# Designing a minibinder against thioredoxin

A tryptophan sits just ahead of the paired cysteines of thioredoxin, a small redox protein. Its broad ring marks the site approached here by a 70-residue helical minibinder, on a thioredoxin from the PVC group of bacteria.

Target: MLKEVKTNEEFESAIANGHVLVDFWAPWCGPCRMMGETIANEILPQMPELTVVKVNVDEAPVLASRFGVMSIPTLLCFSNGQKVAEFVGVTSAQEIKNAF

Starting binder: PETFESLIEQARNARSIRELRRIHRRQKRFHRRFVREHGEDDEEANLSPSVFLRALVLSLQRLEAQGDNQ

In silico complex, binder last:
Amino acid sequence: MLKEVKTNEEFESAIANGHVLVDFWAPWCGPCRMMGETIANEILPQMPELTVVKVNVDEAPVLASRFGVMSIPTLLCFSNGQKVAEFVGVTSAQEIKNAF
Amino acid sequence: PETFESLIEQARNARSIRELRRIHRRQKRFHRRFVREHGEDDEEANLSPSVFLRALVLSLQRLEAQGDNQ
């Protein structure tokens, strides 16, 4: 499942349960498109229980600030509300899957 | 006149979250105009927003630490 969130409330709700991959991105970010393709083609098909949360840093700068995201793409991995990993830059599907 | 560099500097020096939001809106508008004139594949059109993002996040963190809740 894939969701876009903009507020702290939406974010807290989205990460509360299960396995959640948070993808910080922006339209002007070429490498973010590569990361999005990896998520869609290599991760989601193999992890149907995974929730992907998209955070557009142009629309939700407060969330970027909260997690100190100064470079995109940045991925945060949550399991049942707890951050279990963080990746800065384009990251392989296997490395992301291993974080859950 | 506004440039990417002046907007980055304004973000670094913003004195409130409200001011920073105004600067961010102006940066988005300036970037949209720049892309229209120079194309979306222009190196500056991609690089300058990433530099602005860093300034924006650092300034939000600074202003929150100072107790600005706007």
């Amino acid at each position: 499942m894939l969701k876009e969130v903009k507020t702290n409330e939406e974010f807290e709700s989205a990460i509360a349960n299960g396995h959640v991959l948070v993808d910080f991105w922006a339209p002007w970010c070429g490498p973010c498109r590569m990361m999005g393709e990896t998520i869609a083609n290599e991760i989601l098909p193999q992890m149907p229980e995974l929730t992907v949360v998209k955070v557009n840093v142009d629309e939700a700068p407060v969330l970027a600030s909260r997690f100190g995201v100064m470079s995109i793409p940045t991925l945060l991995c949550f399991s049942n509300g707890q951050k279990v990993a963080e990746f800065v830059g384009v990251t392989s599907a296997q490395e992301i899957k291993n974080a859950f | 006149p506004e440039t990417f560099e002046s907007l980055i500097e304004q973000a670094r020096n913003a004195r409130s979250i409200r001011e920073l939001r105004r600067i961010h809106r102006r940066q988005k508008r300036f970037h949209r105009r720049f892309v229209r004139e120079h194309g979306e594949d222009d190196e500056e059109a991609n690089l300058s927003p990433s530099v602005f993002l860093r300034a924006l996040v650092l300034s939000l963190q600074r202003l929150e630490a100072q107790g600005d809740n706007q």

All structures here are computed, so every effect on binding is a prediction, not a measurement. Each design is compared with the parent, the best design so far, which stays unchanged unless a design improves on it. Replacements are always in the binder.

## Along the second and third helices

Do Lys28→Glu, Val57→Ala and Leu60→Ile sacrifice predicted binding strength? Lys28 hydrogen-bonds to the target's Asp58 backbone, Val57 meets its Ala64, Ser65, Gly68 and Met70, and Leu60 its Pro61 and Ser65. Yes, severely. No reliable pose emerges. Charge repulsion and lost packing are both plausible causes.

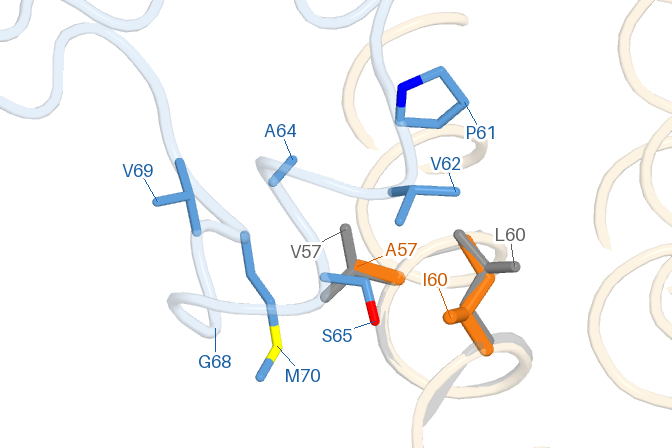
Val57→Ala and Leu60→Ile laid onto the parent's pose near target Pro61, Ser65 and Met70, with old side chains gray, new ones orange and target residues blue. Each close-up shows one of several predicted models, with close polar atoms joined by dashes; some don't hold up in repeat predictions, and the text doesn't count them.

Is the binder predicted to bind better with Ala45→Ile and Arg54→Tyr? Ala45 grazes the target's Trp28, and Arg54 lies against its Met70. No, about the same. The new residues make the same contacts, apparently adding little.

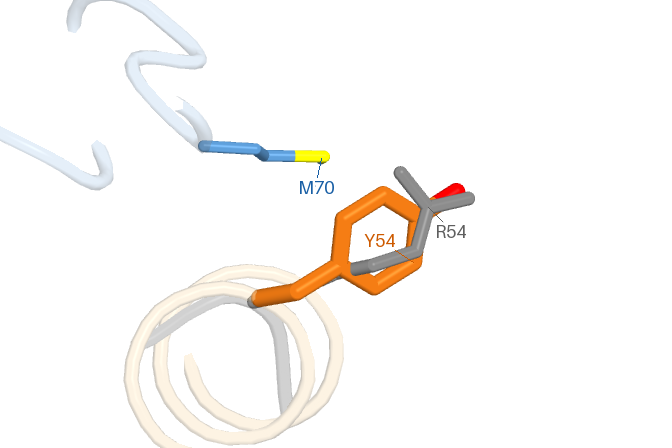
Arg54→Tyr beside target Met70.

Does predicted binding go up, down or stay flat with Ala45→Leu, again at the fringe of target Trp28? Down. Leucine finds no lasting contact, though losing so faint a touch hardly explains the drop.

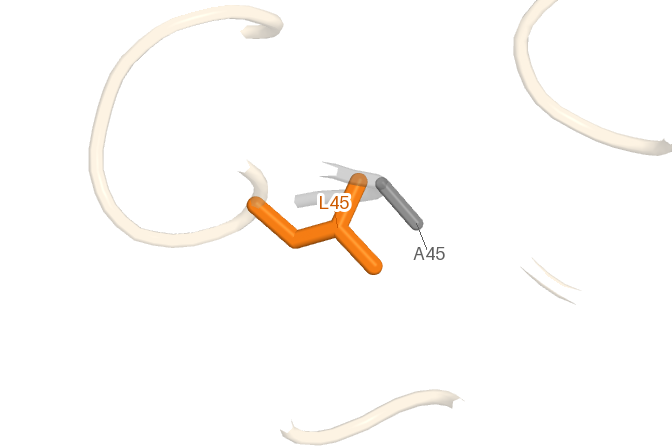
Ala45→Leu, with no target residue close enough to draw.

Is modelled binding stronger or weaker with Pro49→Arg and Gln61→Met? Pro49 rests on the target's Trp28, and Gln61 hydrogen-bonds to its Ser65 backbone. Much weaker. Arg49 keeps the ring contact and adds a salt bridge to target Asp58, but Met61 only brushes Ser65 and Gly68. The lost hydrogen bond may outweigh the new charge pair.

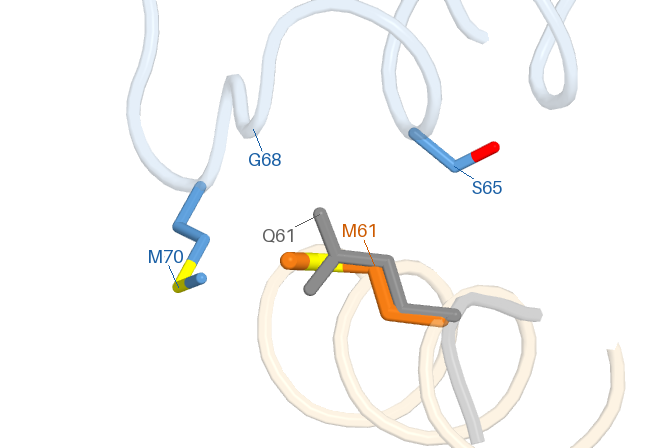
Gln61→Met near target Ser65, Gly68 and Met70.

Would Leu53→Phe make a stronger or weaker candidate? Leu53 sits among the target's Trp28, Val57 and Ile72. Stronger, the prediction suggests, and this becomes the parent. Phenylalanine keeps those partners and also reaches Ala64, Val69, Met70 and Ser71. Binder Arg54 loosens from Met70 and binder Val57 from Ala64, but the ring probably fills this largely hydrophobic hollow more completely.

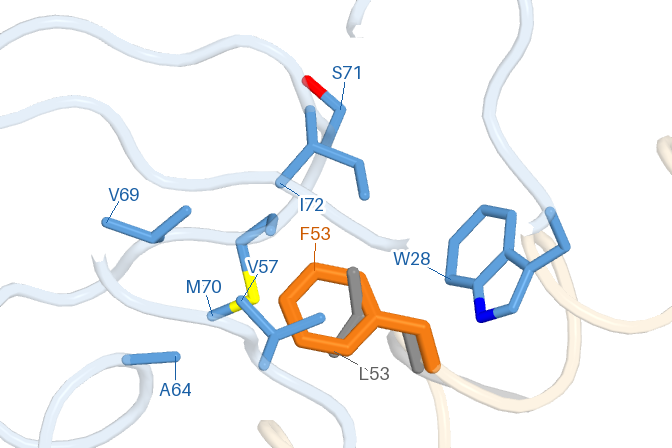
Leu53→Phe among target Trp28, Val57, Met70 and Ile72.

Do Lys28→Arg, Arg36→Ala and Pro49→Ala cost predicted strength? Lys28 holds the target's Asp58, Arg36 has no regular partner, and Pro49 meets target Trp28. No, strength improves, and all three carry forward. Arg28 and Ala49 keep their predecessors' contacts, and Ala36 stays clear. Elsewhere, binder Asp41 gains a salt bridge to target Arg33, and binder Asn46 settles against Trp28. A subtle reseating may be responsible, with no single replacement earning the credit.

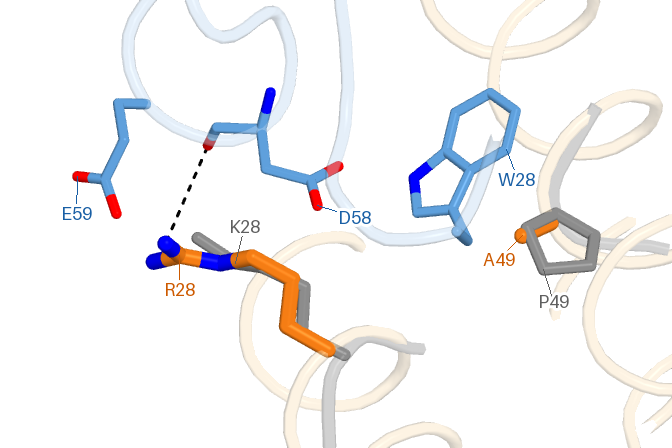
Lys28→Arg and Pro49→Ala near target Trp28, Asp58 and Glu59.

## Around the target's Pro61 and Ser65

Is predicted binding better with Leu56→Tyr, where leucine leans on the target's Pro61? No, worse. Tyrosine still meets the proline, but binder Leu60 loses it, suggesting that the ring crowds its neighbor.

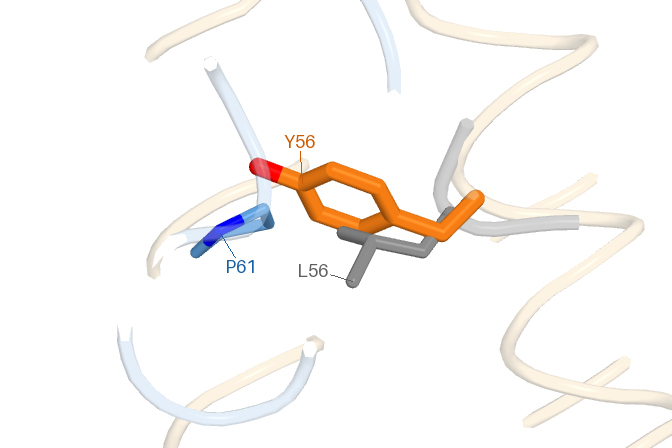
Leu56→Tyr beside target Pro61.

Up, down or flat: where do Ser50→Ile, Val57→Met and Gln61→Ser send predicted binding? Ser50 touches the target's Trp28, Val57 its Ser65 and Met70, and Gln61 bonds to its Ser65 backbone. Down. Ile50 stays on Trp28 and Met57 adds Pro61 and Ala64, but the short Ser61 loses the hydrogen bond. The binder's Asp41, Phe53 and Leu56 also give up contacts with Arg33, Ala64 and Pro61 respectively, so the overall fit probably suffers.

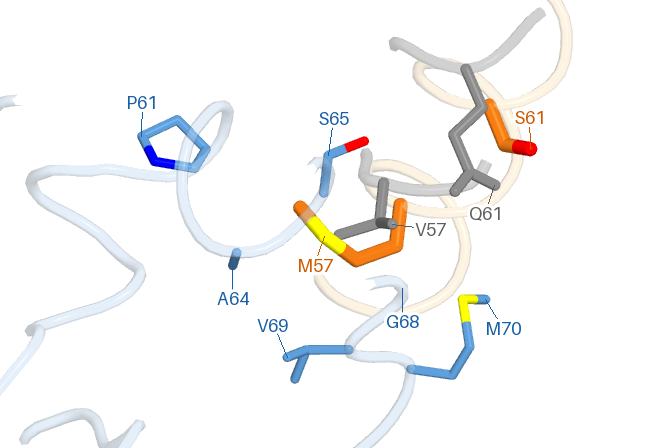
Val57→Met and Gln61→Ser near target Pro61, Ser65 and Met70.

Which word fits modelled binding with His24→Asn, Arg28→Lys and Gln61→Gly, stronger or weaker? His24 and Arg28 contact the target's Asp58, while Gln61 bonds to Ser65. Far weaker. Lys28 keeps its contacts, but Asn24 and Gly61 only skim the target. Binder Arg54 regains Met70 as Asn46 leaves Trp28. Glycine's lost hydrogen bond and poor helix propensity may both contribute.

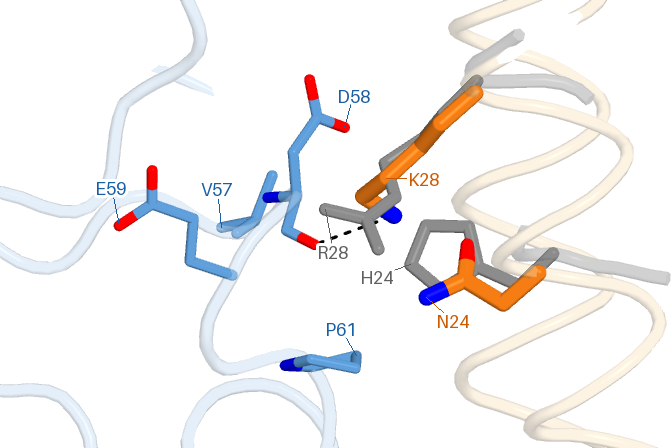
Arg28→Lys and His24→Asn near target Asp58 and Pro61.

## Around the target's Trp28 and Asp58

Would His31→Val, Ala49→Leu and Ser50→Met make a stronger or weaker candidate? Ala49 and Ser50 lie against the target's Trp28, which His31 now just grazes. Much weaker, by prediction. The binder docks differently, with Leu49 on target Pro61, Met50 on Asp58 and Val31 faintly touching Ser65. The larger side chains may not fit together beside the tryptophan.

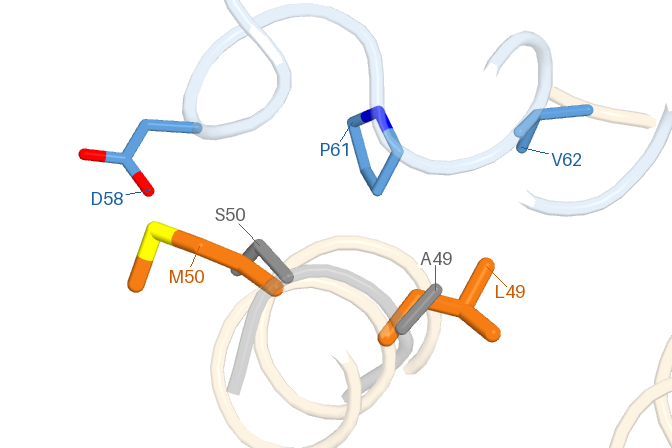
Ala49→Leu and Ser50→Met near target Asp58, Pro61 and Val62, with the old binder laid onto the new pose.

Does Arg28→Tyr sacrifice predicted strength, given that arginine lies against the target's Asp58 and bonds to its backbone? Yes, heavily. The model finds no dependable pose. A rigid, neutral ring probably cannot stand in for a flexible, positive side chain at this acidic patch.

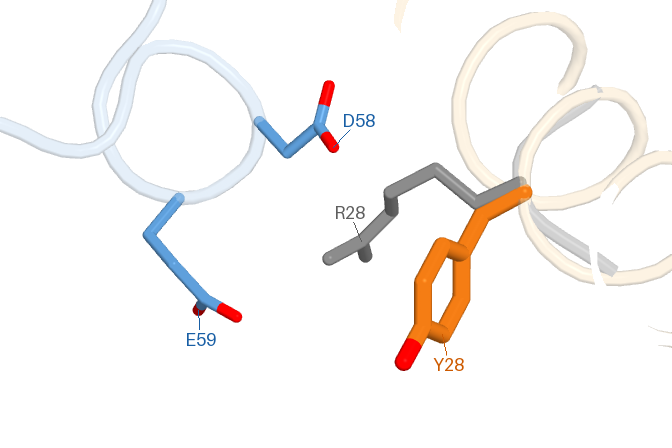
Arg28→Tyr laid onto the parent's pose near target Asp58 and Glu59.

Should the binder bind better with Phe53→Thr, where the ring spans the target's hollow from Trp28 to Ile72? No, it is predicted to bind far worse, and its placement becomes uncertain. Small, polar threonine likely leaves empty a space that leucine partly fills and phenylalanine fills better.

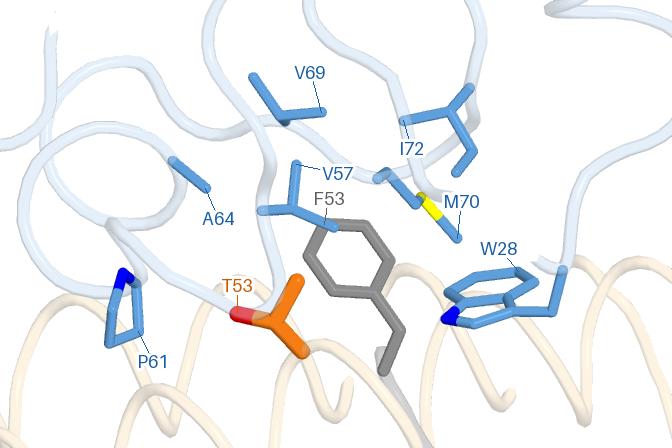
Phe53→Thr near target Trp28, Val57, Met70 and Ile72.

Does predicted binding rise, fall or hold with Arg28→Glu and Ala49→Tyr, at the positions facing target Asp58 and Trp28 respectively? It falls steeply. No trustworthy pose remains. Glutamate may repel the aspartate and tyrosine may crowd the tryptophan, but their effects cannot be separated.

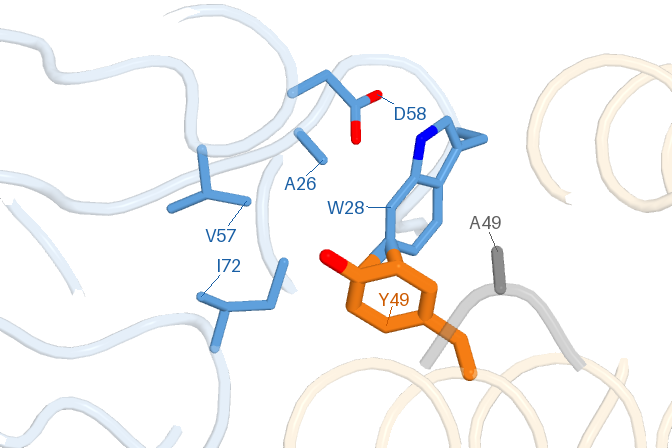
Ala49→Tyr near target Trp28, Val57 and Asp58.

## Beside the target's cysteines

Is modelled binding stronger or weaker with Asp41→Tyr, in the binder loop that forms a salt bridge to target Arg33? Weaker. Tyrosine lies against the arginine and hydrogen-bonds to it, apparently a poor trade for an opposite charge.

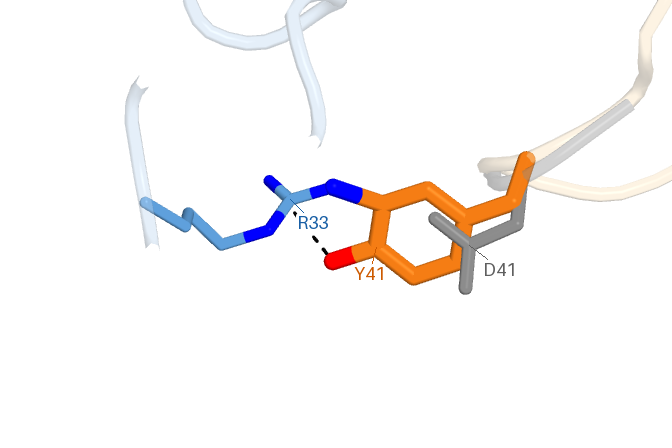
Asp41→Tyr beside target Arg33.

Would Asn46→Tyr and Glu64→Ile make a stronger or weaker candidate? Asn46 rests on the target's Trp28, and Glu64 brushes its Ser65. Stronger, according to the model, and both pass to the new parent. Tyr46 extends across Trp28, Cys29 and Pro31, while Ile64 remains peripheral. The binder's Leu60 gains Val62, Gln61 nestles closer to Ser65, and Ser50 leaves Trp28. Aromatic rings pair well with tryptophan and proline, a plausible explanation, though neither replacement is tested alone.

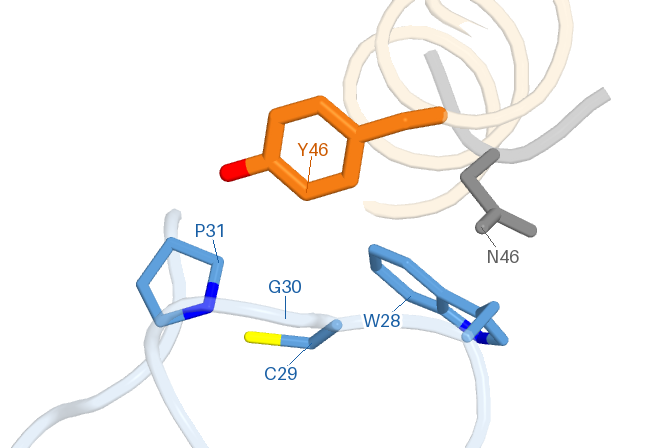
Asn46→Tyr near target Trp28, Cys29, Gly30 and Pro31.

Do Arg28→Lys, Tyr46→Trp and Leu58→Tyr give up predicted strength? Arg28 now forms a salt bridge with the target's Asp58, Tyr46 covers its Trp28, Cys29 and Pro31, and Leu58 meets its Met70. Yes, a great deal. Lys28 has a backbone hydrogen bond in place of the bridge, Trp46 misses Pro31, and Tyr58 scarcely reaches Met70. These losses may add up.

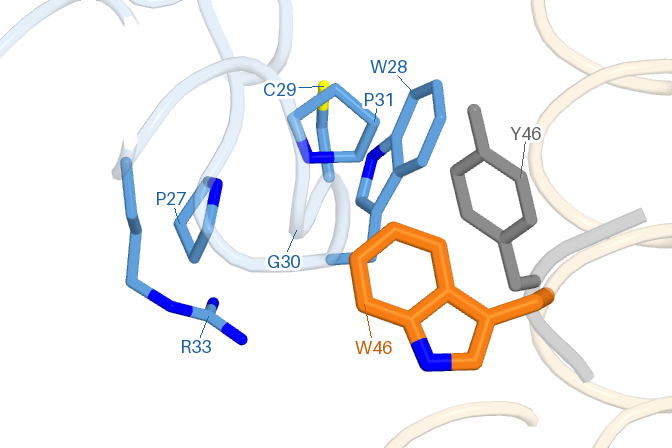
Tyr46→Trp near target Trp28, Cys29 and Pro31.

## The third helix and the target's Pro61

Is predicted binding better with Leu60→Lys, where leucine covers the target's Pro61, Val62 and Ser65? No, far worse. The binder has no convincing pose, perhaps because this mostly nonpolar patch offers a charge no partner.

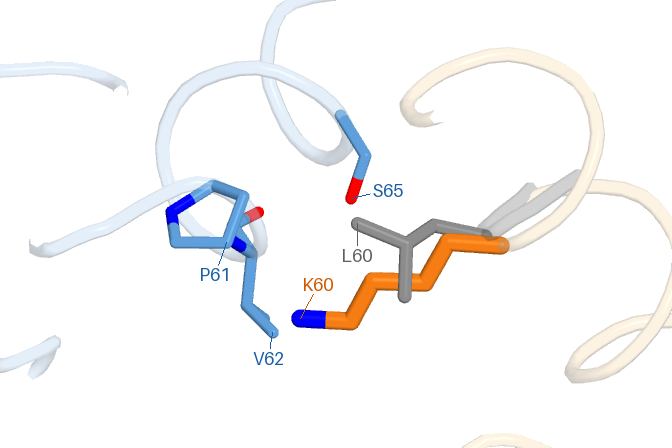
Leu60→Lys laid onto the parent's pose near target Pro61, Val62 and Ser65.

Is predicted binding up, down or flat with Leu56→Phe, at another contact with target Pro61? Down. The ring keeps that contact and binder His24 gains a hydrogen bond to Asp58, but binder Val57 loses Ser65. As with tyrosine, the bulk seems to disturb a neighbor.

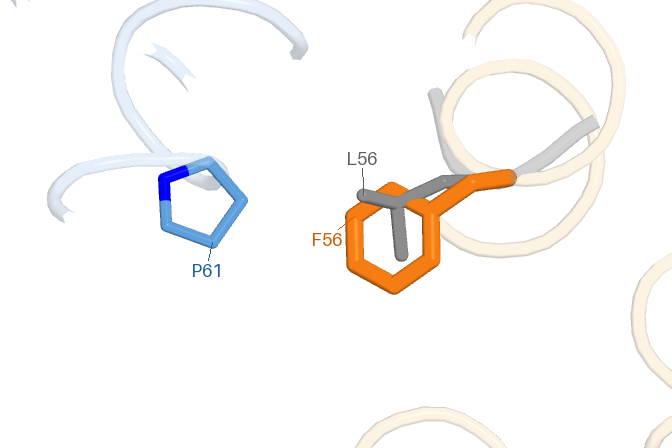
Leu56→Phe beside target Pro61.

Is modelled binding stronger or weaker with Arg28→Lys, Arg54→Gln and Leu56→Phe? Arg28 pairs with the target's Asp58, Arg54 grazes its Met70, and Leu56 meets its Pro61. Much weaker. Gln54 and Phe56 keep those contacts, but Lys28 touches Asp58 without a salt bridge, and binder Gln61 sits less snugly on Ser65. The missing bridge may compound the cost already seen for Phe56.

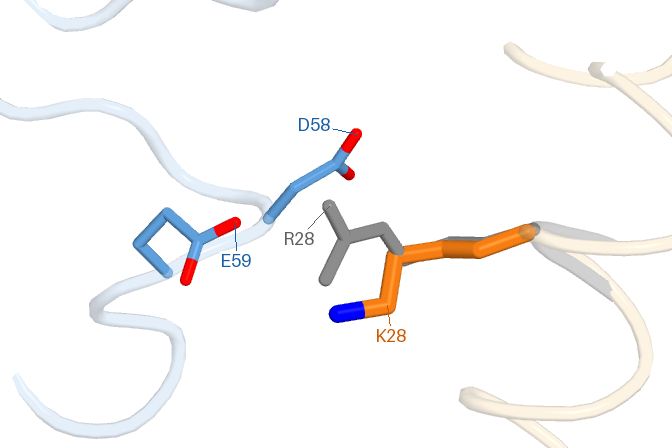
Arg28→Lys near target Asp58 and Glu59.

## What this target wants

The best design carries Lys28→Arg, Arg36→Ala, Asn46→Tyr, Pro49→Ala, Leu53→Phe and Glu64→Ile. It is predicted to bind far better than the start, with a confidently modelled interface.

Final binder: PETFESLIEQARNARSIRELRRIHRRQRRFHRRFVAEHGEDDEEAYLSASVFFRALVLSLQRLIAQGDNQ

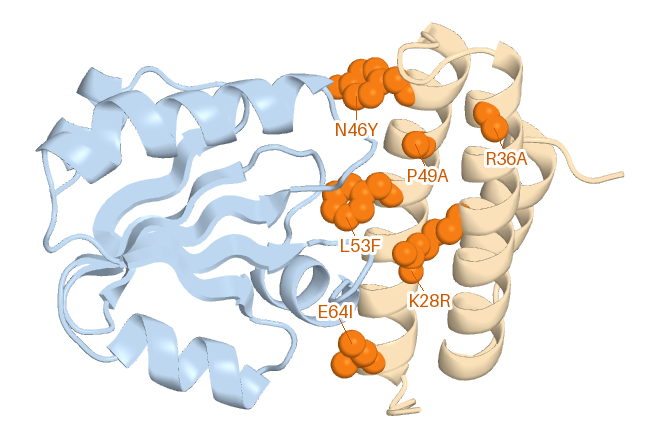
The final complex, with the target pale blue, the binder pale orange and side chains that differ from the start as orange spheres.

The predictions favor a hydrophobic center, with binder Phe53 filling the hollow between the target's Trp28, Met70 and Ile72. Around the tryptophan, they favor the binder's Tyr46 and a small Ala49, on evidence from combined replacements. Aliphatic side chains at binder positions 56, 57, 58 and 60 cover the target's Pro61, Val62, Ser65 and Met70.

At the rim, they favor matched polar partners: binder Arg28, supported by His24, at target Asp58, binder Asp41 at target Arg33, and binder Gln61 at the target's Ser65 backbone.

They argue against a small polar residue at binder position 53, rings at 56, lysine at 60, and giving up the charge at 28 or 41. Every design that replaces Gln61 or puts a large side chain at 49 also fares worse, though always alongside other changes.